Edits to a minibinder against TonB

The target was the energy transducer TonB from Parvibaculum sp.

Target sequence: PRNAPAFRLASPAPMPPVEAPSAPSISAETRAAGIRAYGSLVWRRIAERKPKGIHLPGTAYVNFALTDEGAIAAIRVARSSGNPELDAMALRTIEAAAPFDPPPPGLTSQDLVFEIPFNFR

Starting binder sequence: QEILRDYIIYIVDEDGNVLESIRASDPPFEPPEDLPPGPYVREFYNEDGEELGRHHYILDEDGDYLRIR

Predicted structure:
Amino acid sequence: PRNAPAFRLASPAPMPPVEAPSAPSISAETRAAGIRAYGSLVWRRIAERKPKGIHLPGTAYVNFALTDEGAIAAIRVARSSGNPELDAMALRTIEAAAPFDPPPPGLTSQDLVFEIPFNFR
Amino acid sequence: QEILRDYIIYIVDEDGNVLESIRASDPPFEPPEDLPPGPYVREFYNEDGEELGRHHYILDEDGDYLRIR
């Protein structure tokens, strides 16, 4: 017989990637504030480029990384919306928003990894 | 069998307050939507109490988010 309630799930799904908790140099609070401020600017730039007047079901989750110069280093659909045209629009929108403003000094490449949901609700 | 381990997940606000704790084998991508706008951290632990990592989020007024790292 099964022991714990955790063994009653149909199957364990892989957990999404998580960040390791350590970073050197700048205090964690200062780094976090700088990352949030820069991330908000990047997020706003993408929102400005998002096509308007489209209504589609589904959400694409896009993971992307920037260089220390603000260019896209990597981009992928971490979870498909189920609609390849929505997925493609998500990628194109983020790519059209690049290159972004250069990040402030003191942030490392590990700080410059982002994920956003992309939908047309 | 060695397989079926849950994550213990805390939602933490910018002041360090734990707002929610959940146990899940397959945590959702999304942070909870009914939180005020602002920054949050999802801290992940195994059942042995070891921190596995964390996700940093900014929630907006519409319930959308930006995950950083």
């Amino acid at each position: 017989p099964r022991n714990a309630p955790a063994f009653r799930l149909a199957s364990p799904a892989p957990m999404p990637p998580v960040e390791a908790p350590s970073a050197p140099s700048i205090s964690a609070e200062t780094r976090a504030a700088g990352i949030r401020a820069y991330g908000s600017l990047v997020w706003r730039r993408i929102a400005e480029r998002k096509p308007k007047g489209i209504h589609l079901p589904g959400t694409a989750y896009v993971n992307f990384a920037l260089t220390d110069e603000g260019a896209i280093a990597a981009i992928r659909v971490a979870r498909s919306s189920g609609n390849p045209e929505l997925d493609a629009m998500a990628l194109r929108t983020i790519e059209a928003a690049a290159p972004f403003d250069p990040p402030p000094p003191g942030l490392t490449s590990q700080d410059l990894v982002f994920e956003i949901p992309f939908n047309f609700r | 069998q060695e397989i079926l381990r849950d994550y213990i997940i805390y939602i933490v606000d910018e002041d360090g307050n734990v707002l929610e704790s959940i146990r899940a084998s397959d945590p959702p991508f999304e942070p909870p939507e009914d939180l005020p706008p602002g920054p949050y951290v999802r801290e992940f632990y195994n059942e042995d109490g070891e921190e596995l990592g964390r996700h940093h989020y900014i929630l907006d007024e519409d319930g959308d988010y930006l995950r950083i790292r």

All structures and binding changes described here were predicted by a computational model, and none was measured.

(1) The first variant combined binder edits V41T, H56Y and L66M, and was predicted to bind better than the starting design. H56 had only grazed target E19, whereas Y56 lay against A32, I35 and R36 on a target helix. M66 kept the leucine's contacts with target G39, W43, F114 and I116 and added V42, while T41 brushed target R36. Fuller coverage of the helix may explain the gain, although the binder also shifted and no edit was tested alone. All three were carried forward.

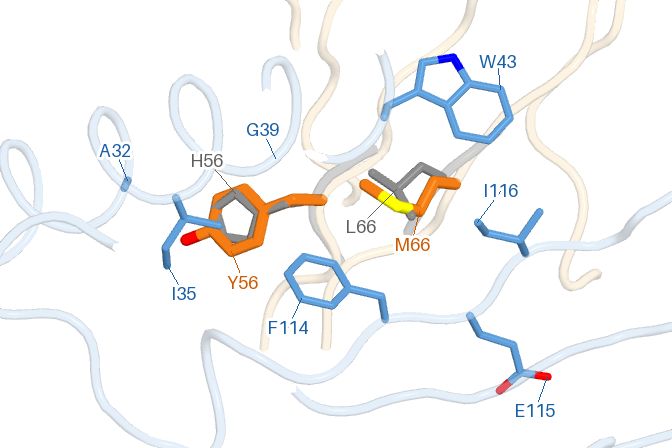
Binder edits L66M and H56Y near target A32, I35, W43 and F114, with old side chains in gray, new ones in orange and target residues in blue. Each close-up shows one of several predicted models, with close polar atoms joined by dashes; a bond that most other predictions lack is treated as absent in the text.

(2) With Y65M, predicted affinity fell sharply relative to the best design so far. Y65 had rested against target P117, and the model could not place the variant reliably. Aromatic rings stack well on proline, and a flexible methionine probably could not replace that flat surface. Y65 was retained.

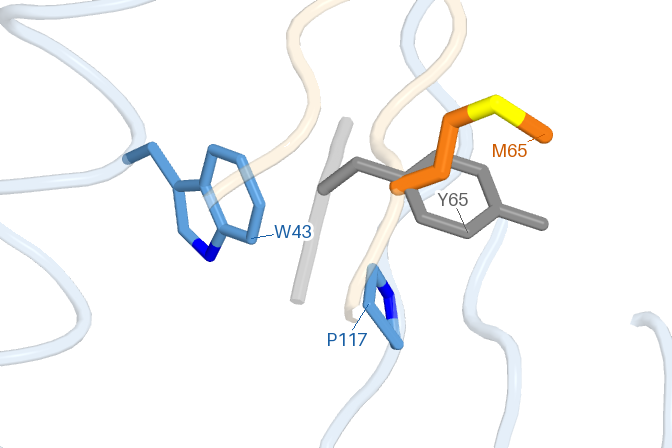
Binder edit Y65M with target W43 and P117.

(3) I68Y was computed to be strongly unfavorable and was dropped. I68 had made hydrophobic contact with target I35 and F114, and no dependable complex emerged with tyrosine. The space between the target's helix and strand may be unsuited to a larger ring with a polar tip.

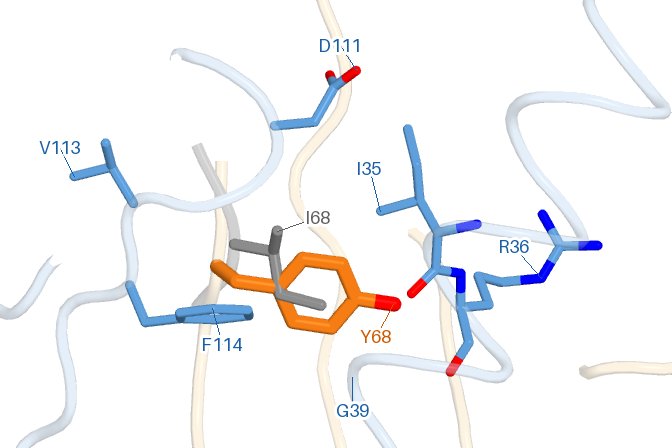
Binder edit I68Y with target I35, R36, V113 and F114.

(4) The variant carrying D26P, F29Q, D34N and H55F was predicted to bind worse and was set aside. Only F29, in a binder loop, had been steadily engaged, touching target Y61, E115 and P117. Glutamine kept none of this, although the shifted binder gained a salt bridge from R67 to target E115. Loss of the ring is a plausible cause, but was not isolated.

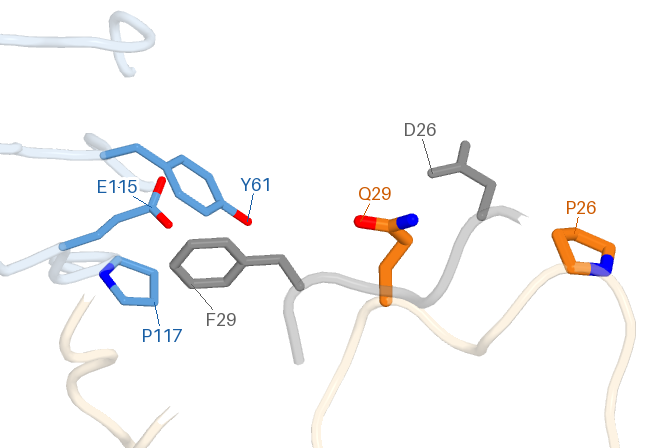
Binder edits F29Q and D26P with target Y61, E115 and P117.

(5) Together, E20M, R23F, I58H and M66F made binding far less likely, by the model, and were not kept. Binder E20 and R23 had no lasting contacts, but I58 had covered target G39, S40 and W43, and M66 had reached from W43 to F114 and I116. A polar histidine or a rigid phenylalanine might disrupt this packing, although the modelled complex was too uncertain to tell.

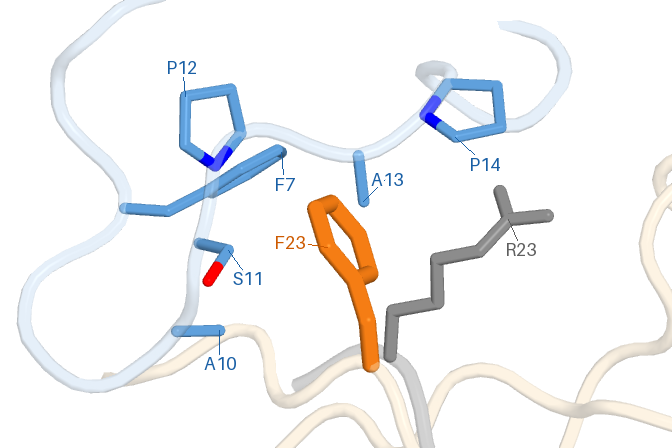
Binder edit R23F, overlaid on the earlier complex, with target F7, A10, P12 and P14.

(6) D60M was predicted to be highly deleterious, so the aspartate stayed. D60 had lain against target W43, and the variant had no well-defined binding position. Methionine would ordinarily suit a tryptophan neighbor, so this contact does not explain the loss.

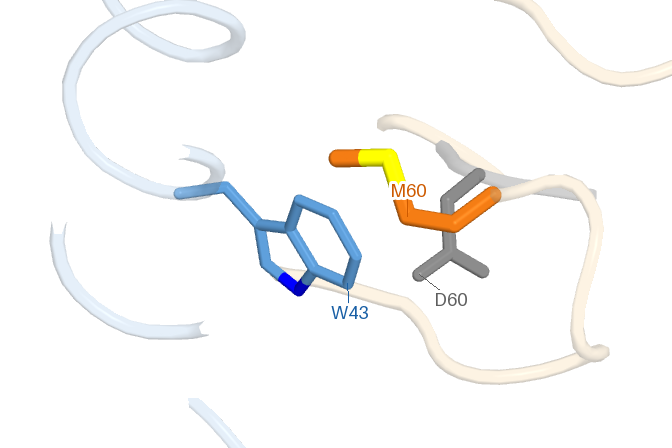
Binder edit D60M with target W43.

(7) L19I, Y65V and I68L lowered predicted affinity greatly and were discarded. Binder L19 had no stable contact, whereas Y65 had met target P117 and I68 had met target I35 and F114. The variant could not be placed with confidence. Valine lacks the tyrosine's reach and leucine branches differently from isoleucine, so either could have loosened the fit.

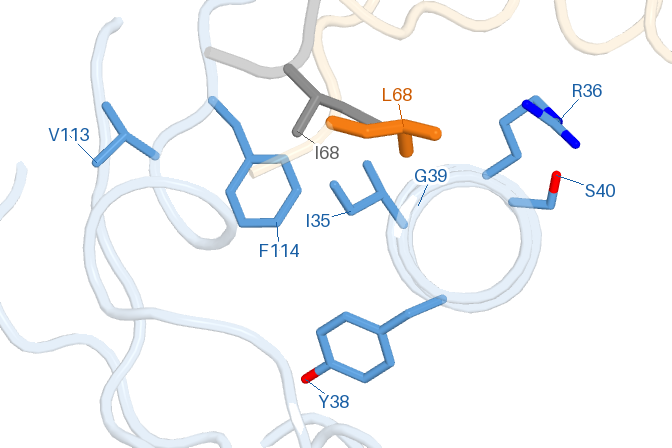
Binder edit I68L, overlaid on the earlier complex, with target I35, R36, G39 and F114.

(8) The combination of L19M, R23Q, F29Y and E51I was computed to be unfavorable and was not adopted. Y29 lost the phenylalanine's contacts with target Y61, E115 and P117, and the other edited positions remained unengaged. As in variant 4, a new salt bridge between binder R67 and target E115 did not compensate. A ring alone may be insufficient here, perhaps because a hydroxyl is costly to bury.

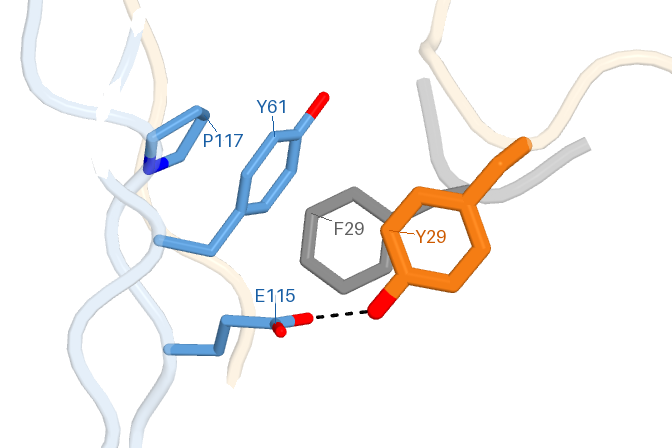
Binder edit F29Y with target Y61, E115 and P117.

(9) R54K was predicted to be about neutral. Neither side chain held a steady target contact at this strand position, and the positive charge was preserved. The binder shifted and its D60 gained a hydrogen bond to target W43, without evident benefit. The best design so far kept R54.

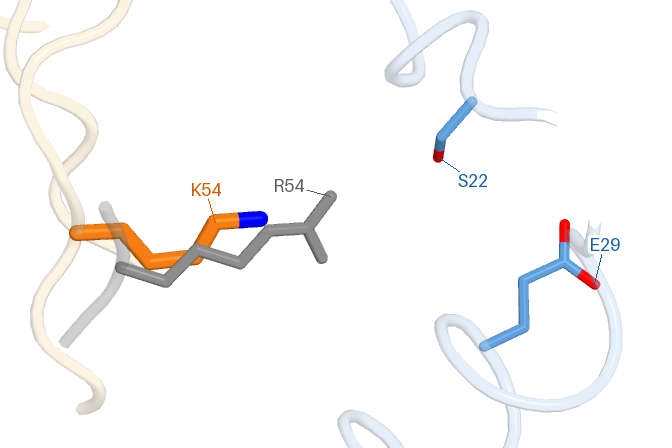
Binder edit R54K with target S22 and E29.

(10) Predicted affinity rose with E47L. This loop position made no persistent target contact before or after the edit. The binder moved and its Y10 lost contact with target P16, so the contacts offer no explanation for the gain. E47L joined the edits of variant 1 in the best design so far.

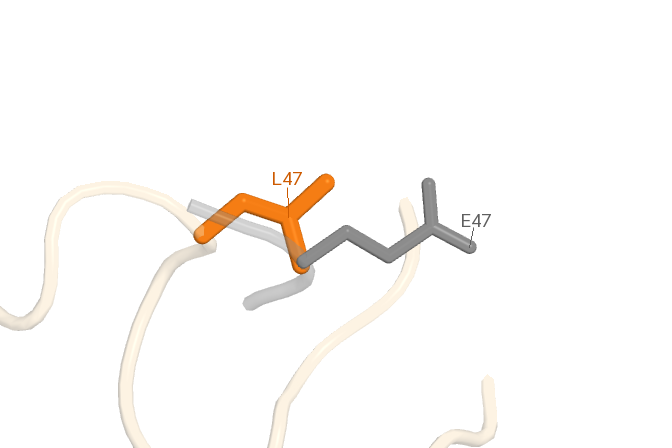
Binder edit E47L, with no target residue near enough to be drawn.

(11) A variant with V12Q, G16E, Y45L and Y65I was predicted to bind much worse and was rejected. Of the replaced residues, only Y65 had consistently touched the target, at P117. No reliable complex was obtained, as with methionine and valine at position 65. This again suggested a need for the ring, although the other edits might have disturbed the binder's fold.

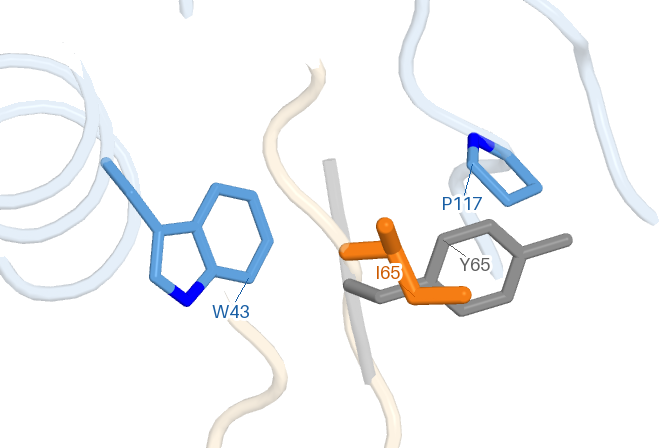
Binder edit Y65I, overlaid on the earlier complex, with target W43 and P117.

(12) Y45F, Y56H and M66L were jointly computed to be very unfavorable, and none was carried forward. Binder Y45 had no steady contact. The other edits restored starting residues, removing the tyrosine that covered target A32, I35 and R36 and the methionine that reached target V42. Reduced contact with the helix may have been responsible, but the variant's placement was uncertain.

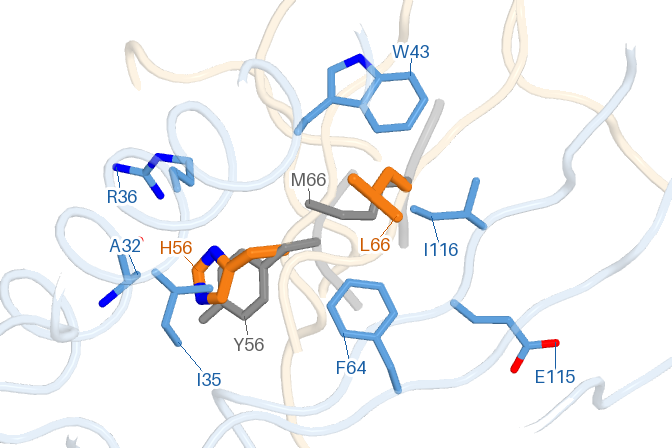
Binder edits M66L and Y56H, overlaid on the earlier complex, with target A32, I35, R36, W43 and I116.

(13) Y57F left the binder less likely to bind, by the model, and was dropped. Neither ring engaged the target steadily, but the binder shifted. Its I58 gained a backbone hydrogen bond to target W43 and its M66 reached target F64, while its F29 parted from target Y61, E115 and P117. The hydroxyl may therefore have helped indirectly to position the F29 loop.

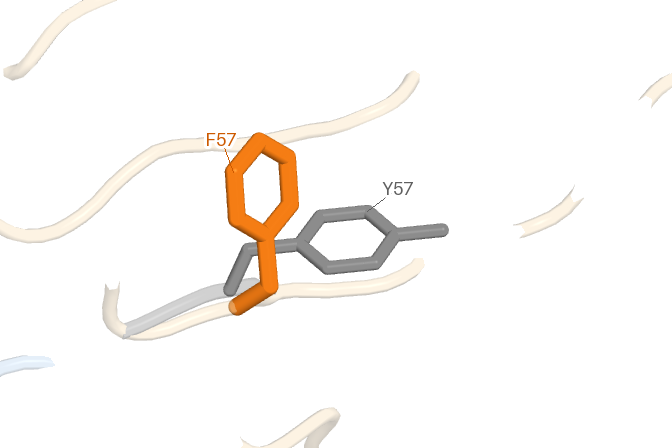
Binder edit Y57F, with no target residue within drawing range.

(14) With D64N, I68M and R69A, predicted affinity fell steeply. N64 still touched target W43 but lost the aspartate's salt bridge to target K50 and hydrogen bond to N119. M68 kept target F114 and exchanged I35 for R36 and G39. A69 kept its backbone hydrogen bond with target V113 and traded Q110 for I35 and D111. The lost charge and altered packing could both have contributed, and the edits were not kept.

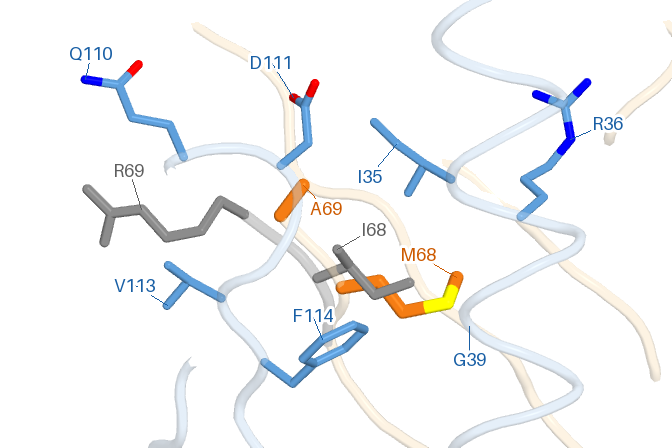
Binder edits I68M and R69A with target I35, R36, Q110, D111, V113 and F114.

(15) Y45V, G49I and R69S were predicted to be severely deleterious and were discarded. Only R69 had been in steady contact, lying against target Q110 and pairing through its backbone with target V113. The model found no convincing arrangement for the variant. Serine can make the same backbone bond, so strain from replacing the loop glycine or Y45 is a possible cause.

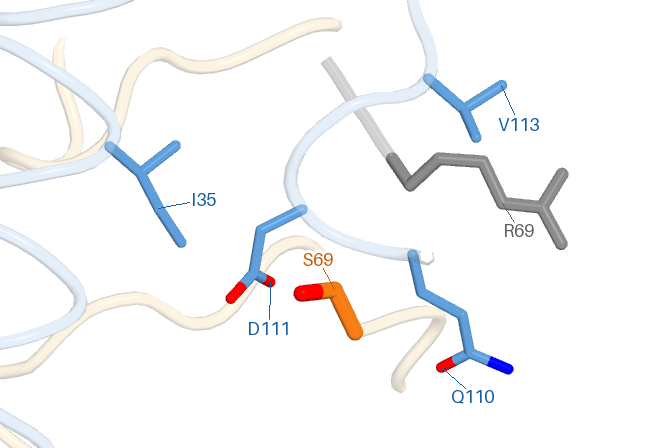
Binder edit R69S, overlaid on the earlier complex, with target I35, Q110, D111 and V113.

(16) The variant with S21T, E43I, M66L and R69N was predicted to bind better, and all four edits were kept. Unlike the glutamate, I43 made a nonpolar contact with target P21, while binder T21 stayed unengaged. L66 gave up target V42 but held G39, W43, F114 and I116, and N69 lost target Q110 but preserved the backbone bond with V113. As the binder shifted, its F29 left target P117 and gained A78 and R79, and its E30 hydrogen-bonded to target Y61. No single edit can be credited, but the tolerance of L66 suggests that Y56H or Y45F mattered more in variant 12.

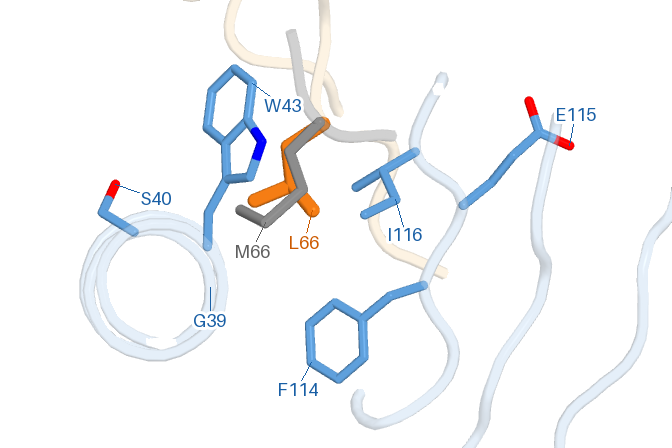
Binder edit M66L with target G39, W43, F114 and I116.

Variant 16 was the best design overall and was predicted to bind far better than the start. It carried S21T, V41T, E43I, E47L, H56Y and R69N, with position 66 back to leucine.

Final binder sequence: QEILRDYIIYIVDEDGNVLETIRASDPPFEPPEDLPPGPYTRIFYNLDGEELGRHYYILDEDGDYLRIN

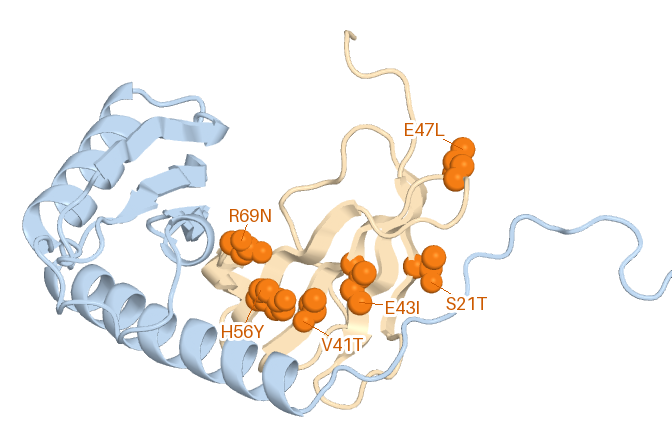
The whole final complex, with the target in pale blue, the binder in pale orange and side chains that differ from the start as orange spheres.

The predictions favored a binder whose C-terminal segment paired with a target strand, through backbone hydrogen bonds from positions 67 and 69 to target E115 and V113. Along it, they favored tyrosine at 65 against target P117, leucine or methionine at 66 against target W43, F114 and I116, and isoleucine at 68 against target I35 and F114. Aspartate at 64 supplied a salt bridge, to target R121 in the final design.

The target helix appeared best served by binder Y56 against A32 and R36, with binder I58 and D60 beside its W43. Elsewhere, the favored design placed phenylalanine at 29 against target Y61 and isoleucine at 43 against target P21. Binder L47 and Y57 were preferred for reasons that direct contacts did not reveal.

The clearest edits to avoid were Y65M, I68Y and D60M, each strongly unfavorable alone in the model. On weaker evidence from combined edits, the predictions also discouraged other aliphatic residues at 65, polar groups at 29, histidine at 56 or 58, and loss of the charge at 64.